# Side-chain swaps in a minibinder against a plasmid maintenance toxin

The target is the plasmid maintenance toxin/cell growth inhibitor from Glomeromycetes.

Target sequence: MNKLSSRLKKGSWSLSKAPVLRSSILFPNGFPQKGEIYQINFSPSRGKEIKEIHPGLVVSNNIQNEYGHYVIVAPITSTLKRERLFELIISPSFKNGLEKRSKILLNQIRSIDKRRLAKYLGQVEPEVMFEVRKKIDLVLD

Starting binder sequence: DDPRERERLFERLVEKVRRGARIAREIARRDGSPVATLLYRFYRRLLRRLREAYEAGEDLPEVFAEAFDEFNRELFRRRR

Predicted starting complex, target first:
Amino acid sequence: MNKLSSRLKKGSWSLSKAPVLRSSILFPNGFPQKGEIYQINFSPSRGKEIKEIHPGLVVSNNIQNEYGHYVIVAPITSTLKRERLFELIISPSFKNGLEKRSKILLNQIRSIDKRRLAKYLGQVEPEVMFEVRKKIDLVLD
Amino acid sequence: DDPRERERLFERLVEKVRRGARIAREIARRDGSPVATLLYRFYRRLLRRLREAYEAGEDLPEVFAEAFDEFNRELFRRRR
Repeated sequence: MNKLSSRLKKGSWSLSKAPVLRSSILFPNGFPQKGEIYQINFSPSRGKEIKEIHPGLVVSNNIQNEYGHYVIVAPITSTLKRERLFELIISPSFKNGLEKRSKILLNQIRSIDKRRLAKYLGQVEPEVMFEVRKKIDLVLD
Repeated sequence: DDPRERERLFERLVEKVRRGARIAREIARRDGSPVATLLYRFYRRLLRRLREAYEAGEDLPEVFAEAFDEFNRELFRRRR
């Protein structure tokens, strides 16, 4: 079928505005999905001299993740400390791709451009996402 | 630009949002979740906006994306 003519007629919405066009091979499921962990470039919007690439958990709903320009993420950092109220400890696993005991920082959720998602690491276990929802509700209470 | 494809896209988006709204309502009612309550209210507004955008010939993916951008801004105004 001839697809070129239909693409040329889409001036109001184009693939160049789609936030994941150049990163489609970086998203194993086509777009960042809730529960996935990525290495994320956090640095450019706040720190001037720091290029901080940290793991982060996608916590936004998949309707937004597929169609939106941004996703909501929670930063992940390694830790030996106990879990605080707005944090959730996660153990490394083959499925989640983390290398060390870590905490998910649910009081630091933020909206980021999909283009800042650099490398897919894995998915959290389903019970982790249940606890994530409860902790986010506490942050917004 | 095929009108039948646009209609199918609209129907698919409406179905996704209606399902999301039912789930968010149930979670809000069952658990008292503030996030689920915000999401439910947002989905109700989004369904109305999608119908208006469809009838007006607007670009549905763009309307959808912008609606979520605004929802994110509202969510973060509530963060403590």

Every structure and every effect on binding described here is predicted by computation, and none has been measured.

## 1. Asp59→Lys/Glu62→Gln/Arg79→Glu

Together, these swaps in the binder are predicted to destabilize the complex severely. The variant cannot be placed reliably on the target, and the starting design remains the running best.

Asp59, in a loop, and Glu62, in helix 3, have no lasting contact with the target. Arg79, in the binder's tail, hydrogen-bonds to the backbone of target Ile109 and rests against Leu140. Glutamate is shorter, carries the opposite charge and cannot donate a hydrogen bond from its side chain. Position 79 is therefore the likeliest cause, although the combination does not isolate it.

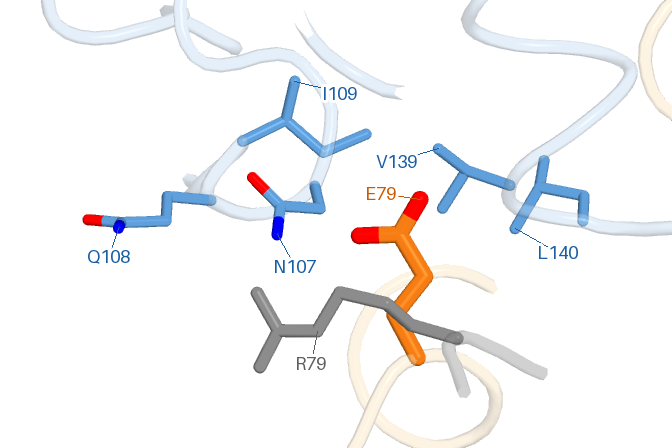
Arg79→Glu, overlaid on the earlier pose, with the old side chain in gray, the new one in orange and target residues including Ile109 and Leu140 in blue. Only one of the repeated predictions is pictured each time, with dashes for its possible hydrogen bonds; the discussion ignores those that don't recur across predictions.

## 2. Asp59→Leu

The predicted stability of the complex is essentially unchanged by Asp59→Leu, and the swap is not kept. Neither side chain holds a contact with the target from this binder loop. Replacing a charge with a hydrophobic group probably matters little where there is no partner to lose or gain.

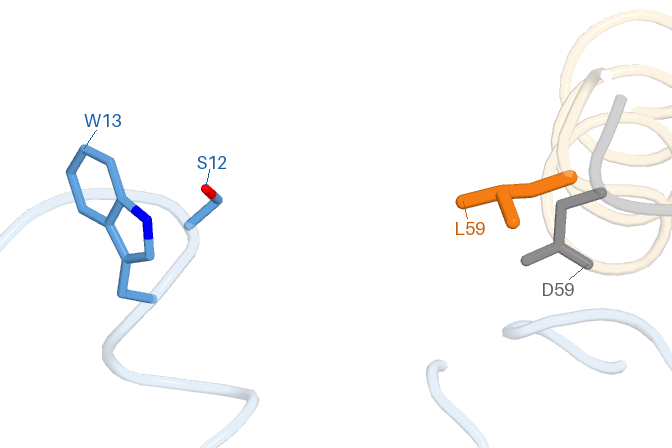
Asp59→Leu, shown with target Ser12 and Trp13.

## 3. Phe71→Tyr

Phe71→Tyr is predicted to stabilize the complex, and this variant becomes the running best. In helix 3 of the binder, Phe71 only grazes target Gln64, while Tyr71 lightly touches both Gln64 and Asn61. Elsewhere, binder Val35 gains contact with target Ile136.

Tyrosine keeps the aromatic ring and adds a hydroxyl, which may suit these polar amide neighbors. No new hydrogen bond appears, however, so the contacts explain the gain only in part.

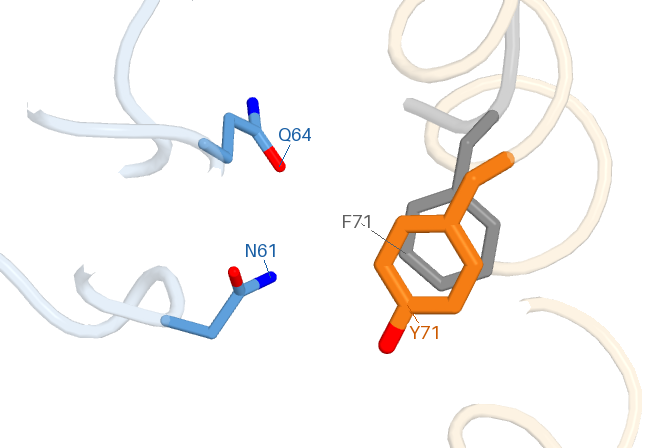
Phe71→Tyr, shown with target Asn61 and Gln64.

## 4. Ile27→Ala

With Ile27→Ala, the prediction is a less stable complex, so the running best keeps isoleucine. Ile27, in helix 1, lies against target Arg133, which alanine scarcely reaches. An arginine offers a stretch of nonpolar carbons as well as a charge, and the larger side chain presumably helps to cover it. A new contact between binder Arg78 and target Leu140 does not make up the difference.

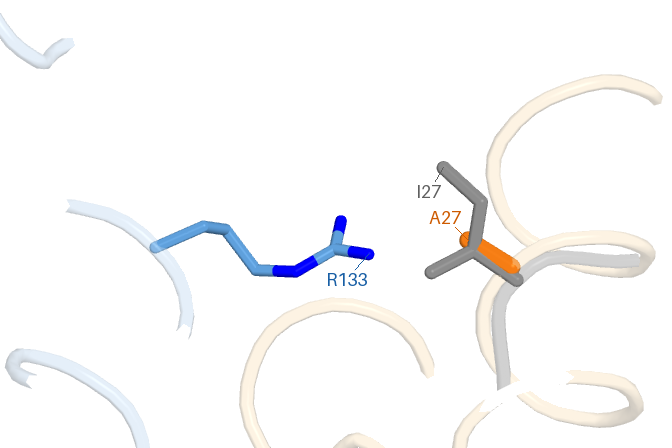
Ile27→Ala, shown with target Arg133.

## 5. Lys16→Tyr

A large destabilization is predicted for Lys16→Tyr, and the variant is set aside. In the running best, Lys16 extends from helix 1 to form a salt bridge with target Glu66 and lie along Tyr67. Tyr16 merely brushes Ile63 and Glu66, and the binder settles in a different position, where its Arg12 pairs with Glu66.

The site appears to suit a flexible, positively charged side chain that can serve the acid and the aromatic ring at once. The substitute salt bridge does not restore the predicted stability.

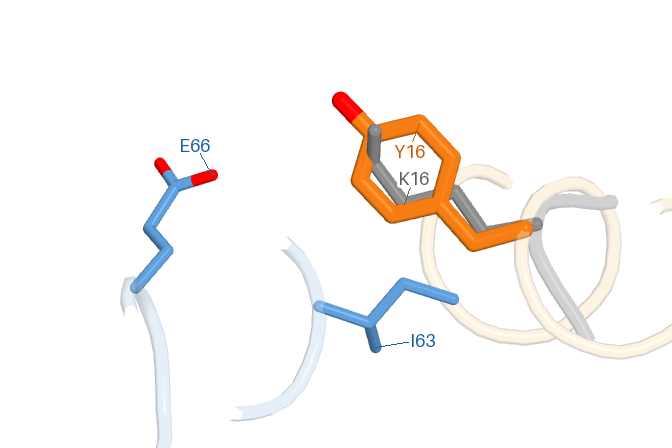
Lys16→Tyr, with the old binder overlaid on the new pose, shown with target Ile63 and Glu66.

## 6. Ala65→Gln/Asp69→Gly

This pair of swaps in helix 3 is predicted to stabilize the complex, and both join Tyr71 in the running best. Binder Ala65 simply rests against target His69. Gln65 keeps that contact, extends it to target Gly68 and hydrogen-bonds to the backbone of Tyr67 and His69. Binder Gly69 gives up the contact that aspartate makes with target Tyr70, and binder Asn72 loses touch with target Ile72.

A long side chain ending in an amide is well suited to reaching exposed backbone in a target loop, so Gln65 plausibly outweighs the losses. Neither swap is tested alone, and the glycine could be helpful, neutral or costly.

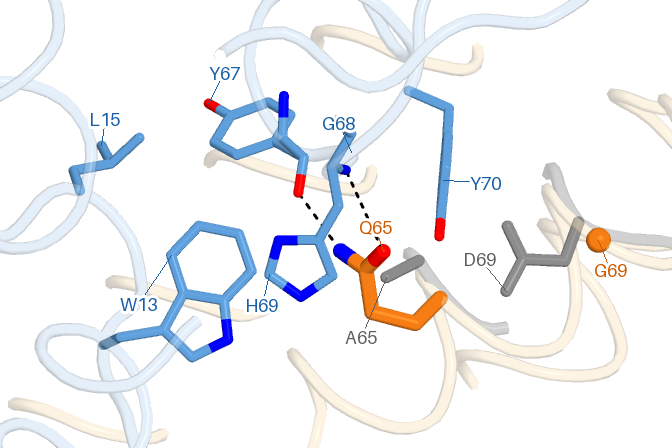
Ala65→Gln/Asp69→Gly, shown with target residues including Tyr67, Gly68, His69 and Tyr70.

## 7. Val35→Leu

The complex gains predicted stability from Val35→Leu, which is carried forward. In helix 2 of the binder, Val35 lies against target Arg133, Ile136, Asp137 and Leu140. Leu35 confines its packing to the hydrophobic Ile136 and Leu140 while preserving the backbone hydrogen bond to Asp137. Neighboring binder Pro34 also comes to rest on Leu140.

Leucine touches a narrower set of residues, so the benefit probably comes from a better fit to the nonpolar patch. Its greater preference for helices may also contribute.

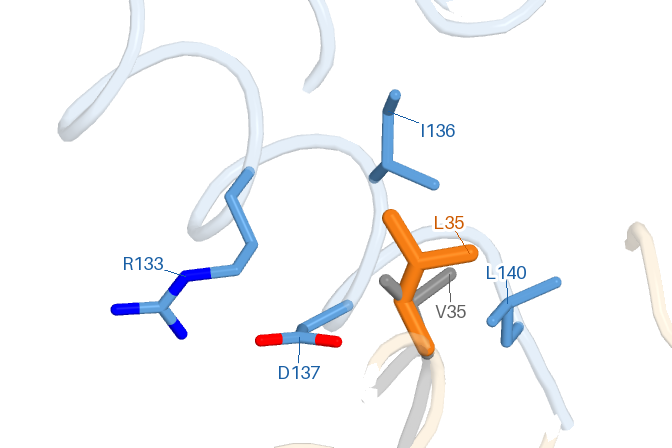
Val35→Leu, shown with target Arg133, Ile136, Asp137 and Leu140.

## 8. Ser33→Thr/Pro34→Asp/Phe76→Ala

These swaps are predicted to destabilize the complex greatly and are not kept. No dependable arrangement of the two proteins emerges.

In the running best, binder Ser33 hydrogen-bonds to target Asp137 from the loop before helix 2, and Pro34 sits against Asp137 and Leu140. Binder Phe76, in helix 3, covers target Ile72, Ile109, Arg110 and Ser111. Threonine retains a hydroxyl, but Asp34 would bring a negative charge close to Asp137, and Ala76 removes a broad nonpolar surface. Either could be damaging, and the individual effects cannot be separated.

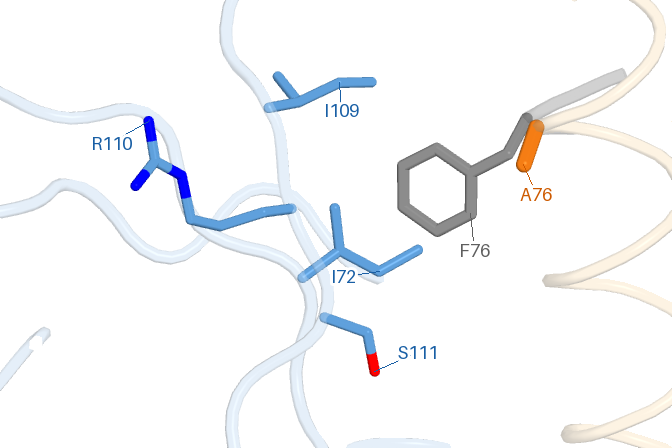
Phe76→Ala, overlaid on the earlier pose, shown with target Ile72, Ile109, Arg110 and Ser111.

## 9. Phe76→Leu

Phe76→Leu leaves the complex about as stable as before in the prediction, and phenylalanine stays. Leucine still meets target Ile109, Arg110 and Ser111 but no longer reaches Ile72, which binder Asn72 and Leu75 now contact instead. An aromatic ring thus seems dispensable here, provided that a sizeable hydrophobic side chain takes its place.

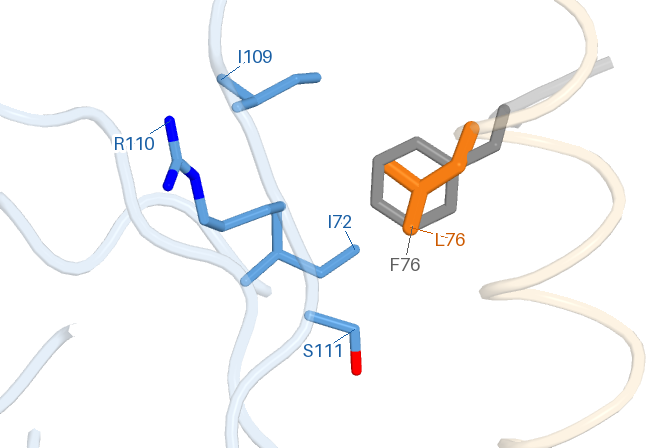
Phe76→Leu, shown with target Ile72, Ile109, Arg110 and Ser111.

## 10. Asp59→Val

No appreciable change in stability is predicted for Asp59→Val, and the running best stands. Like aspartate and leucine, valine forms no persistent contact with the target. This part of the binder loop appears to contribute little to the interface.

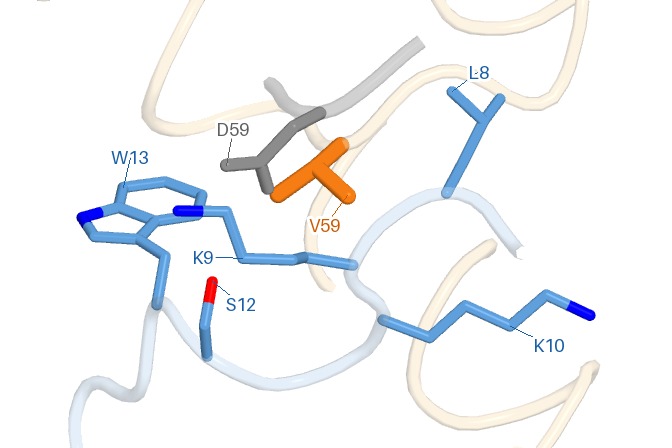
Asp59→Val, shown with target Leu8, Lys9, Lys10, Ser12 and Trp13.

## 11. Asp59→Met/Arg78→Asn

The prediction for this pair is a sharply destabilized complex, and both swaps are dropped. Binder Met59 makes only a glancing contact with target Leu8. At the end of helix 3, Arg78 shares a backbone-to-backbone hydrogen bond with target Asp141, whereas Asn78 lacks that bond and just skims Val139 and Leu140.

Since position 59 tolerates leucine and valine, suspicion falls on Asn78, though it is not tested alone. The lost bond involves no side chain, so any effect would be indirect, perhaps through asparagine's weaker tendency to hold a helix.

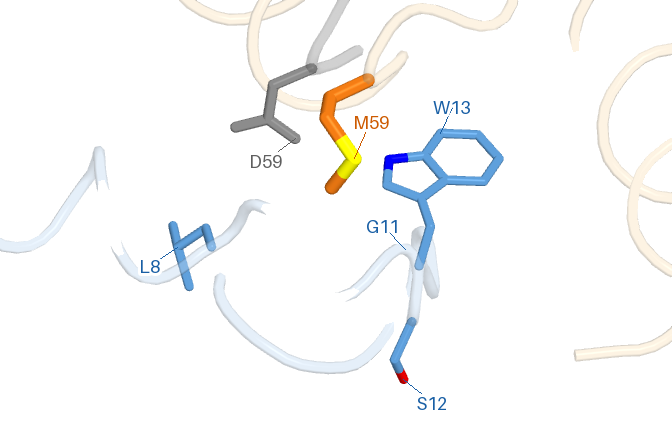
Asp59→Met, shown with target Leu8, Gly11, Ser12 and Trp13.

## 12. Phe68→Ser

On its own, Phe68→Ser is predicted to destabilize the complex severely, and it is discarded. From helix 3, the binder's Phe68 spans target Ile63, Gln64, Tyr67 and Gly68. With serine there, the binding geometry becomes uncertain. A small polar side chain cannot cover the same surface, which suggests that the ring is a central anchor of the interface.

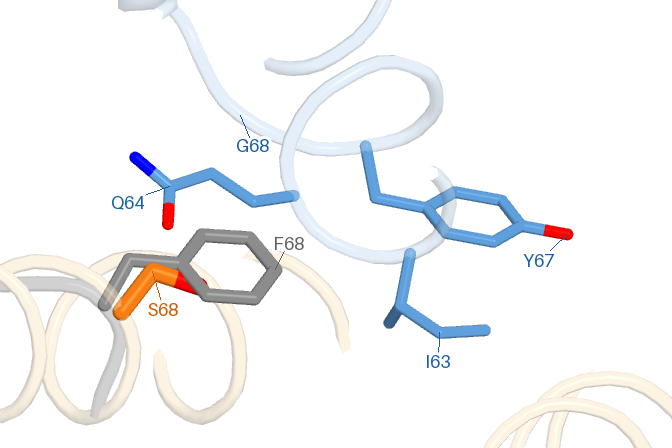
Phe68→Ser, overlaid on the earlier pose, shown with target Ile63, Gln64, Tyr67 and Gly68.

## 13. Phe76→Asn

A large loss of predicted stability follows Phe76→Asn, so the running best is unchanged. Asparagine maintains none of phenylalanine's contacts with target Ile72, Ile109, Arg110 and Ser111, and the binder moves on the target. Distant contacts disappear as well: binder Leu9 with target Trp13, binder Tyr43 with target Asn61, and the hydrogen bond from binder Lys16 to target Tyr67. Gains at binder Gln65 and Asn72 do not compensate.

Leucine is similar in size to asparagine and is tolerated, so nonpolar character is probably what this position needs.

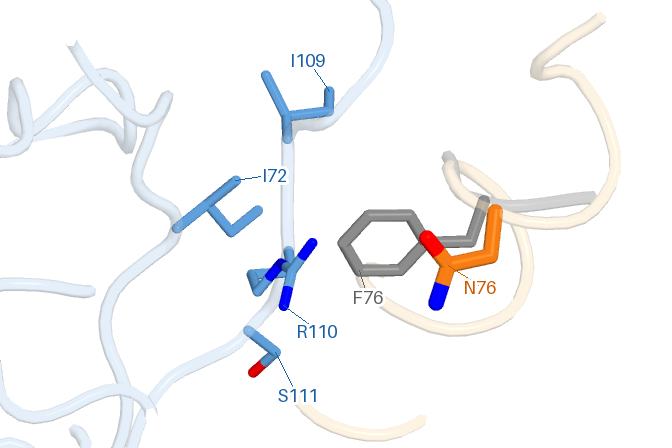
Phe76→Asn, shown with target Ile72, Ile109, Arg110 and Ser111.

## 14. Val17→Glu/Arg79→Asn

Val17→Glu/Arg79→Asn is predicted to destabilize the complex heavily and is not adopted. The binder's placement is too uncertain to assign new contacts.

In the running best, Val17 in helix 1 sits against target Ile63, while Arg79 bonds to the backbone of target Ile109 and lies along Val139. Glutamate would put a charge against a hydrophobic residue, and asparagine is probably too short to reproduce arginine's contacts. Either swap, or both, may account for the result.

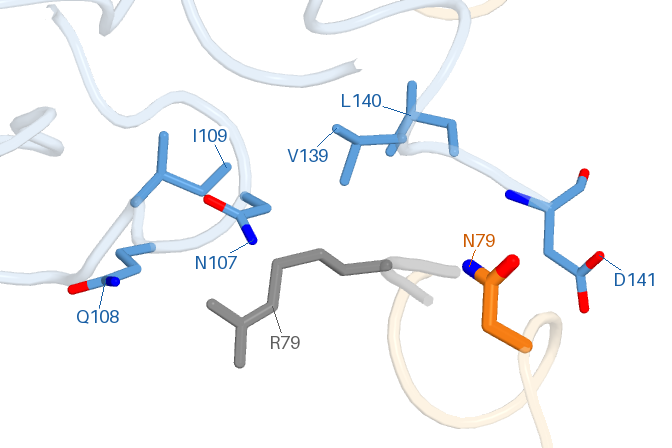
Arg79→Asn, overlaid on the earlier pose, shown with target residues including Ile109, Val139 and Leu140.

## 15. Leu9→Ile/Lys16→Glu/Arg79→Tyr

This combination yields a far less stable predicted complex, and none of its swaps is kept. No well-defined binding mode is found.

Binder Leu9, in helix 1, normally touches target Trp13, and isoleucine is a modest change. Glu16 is more drastic, since it replaces the lysine that pairs with target Glu66 and hydrogen-bonds to Tyr67 with a charge expected to repel Glu66. Tyr79 removes the arginine that bonds to the target's Ile109 backbone. The result agrees with the earlier variants at positions 16 and 79 but cannot be assigned to either.

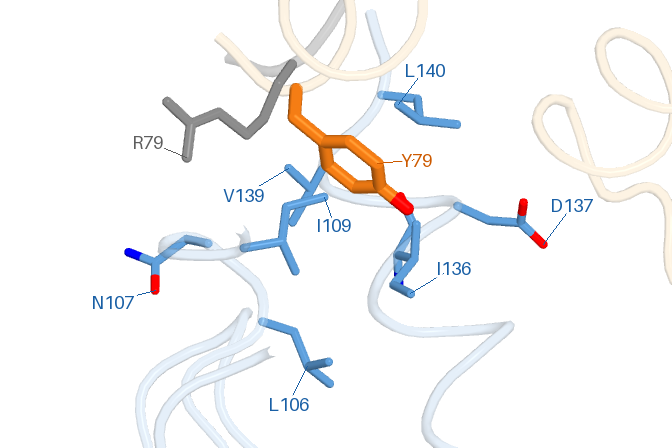
Arg79→Tyr, overlaid on the earlier pose, shown with target residues including Ile109, Val139 and Leu140.

## 16. Asp31→Phe/Asn72→Asp

Strong destabilization is predicted for Asp31→Phe/Asn72→Asp, and the running best stays as it is. The variant finds no convincing position on the target.

Binder Asp31, at the end of helix 1, forms a salt bridge with target Arg133 that phenylalanine cannot make. Binder Asn72, in helix 3, hydrogen-bonds to target Gln64. Aspartate has nearly the same shape, but it loses the amide donor and brings a charge into the interface. Both changes are plausible liabilities, and their shares are unknown.

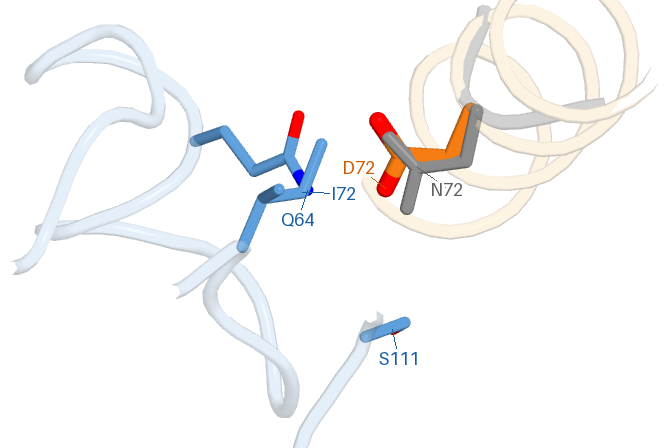
Asn72→Asp, overlaid on the earlier pose, shown with target Gln64, Ile72 and Ser111.

## 17. Asp2→Thr/Glu7→Arg/Phe64→Met

These swaps are predicted to stabilize the complex and all enter the running best. Near the binder's N-terminus, Thr2 loses aspartate's faint contact with target Lys10, and position 7 stays clear of the target. In helix 3, Met64 rests against target Tyr67, as phenylalanine does.

The clearer changes occur elsewhere. Binder Asn72 gains a hydrogen bond to target Ser111 and regains contact with Ile72. Binder Gln65 adds a hydrogen bond to target His69 but loses the one to the Tyr67 backbone. Binder Tyr43 no longer rests on target Asn61, nor binder Phe68 on target Tyr67. The flexible methionine may let helix 3 settle differently, but the contacts do not clearly explain the gain, and no single swap can be credited.

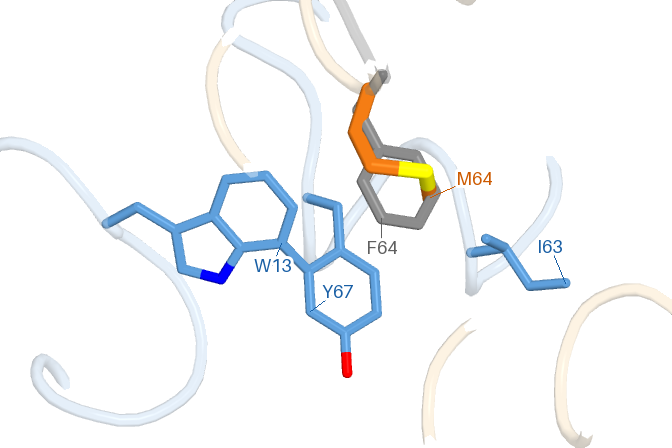
Phe64→Met, shown with target Trp13, Ile63 and Tyr67.

## The final design

Variant 17 is the best design overall. It carries Asp2→Thr/Glu7→Arg/Val35→Leu/Phe64→Met/Ala65→Gln/Asp69→Gly/Phe71→Tyr. Its complex is predicted to be far more stable than that of the starting design, and the interface is modelled with confidence.

Final binder sequence: DTPRERRRLFERLVEKVRRGARIAREIARRDGSPLATLLYRFYRRLLRRLREAYEAGEDLPEVMQEAFGEYNRELFRRRR

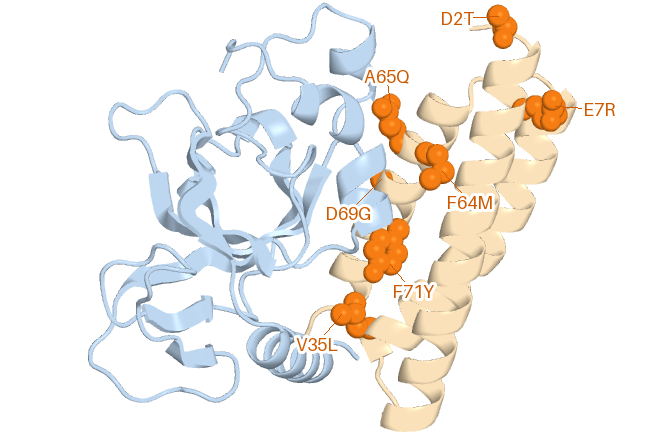
The whole final complex, with the target in pale blue, the binder in pale orange and the side chains that differ from the start as orange spheres.

## What the predictions favor against this target

The predictions favor hydrophobic cover on several target patches. Binder Phe68 lies over target Ile63 and Gln64, with Leu13, Val17 and Met64 covering the nearby Ile63–Tyr67 surface. Binder position 76 suits phenylalanine or leucine against target Ile109 to Ser111. On the target's last helix and tail, leucine is preferred to valine at binder position 35, beside Ile136 and Leu140, and isoleucine to alanine at position 27, beside Arg133.

Among the polar positions, the predictions favor the binder's positively charged Lys16 opposite target Glu66, and tyrosine over phenylalanine at binder position 71. The evidence from combined swaps is less direct. It supports a long amide at binder position 65 for the target loop at His69, an acid at 31 for target Arg133, a neutral amide at 72 for target Gln64 and Ser111, and arginines at 78 and 79 near the target's C-terminus and Ile109 backbone.

The changes to avoid are small polar residues at binder positions 68 and 76, trimming Ile27 and giving up the charge of Lys16. Acids placed next to target Glu66 or Asp137 are also suspect. Hydrophobic swaps at binder position 59 bring no predicted benefit.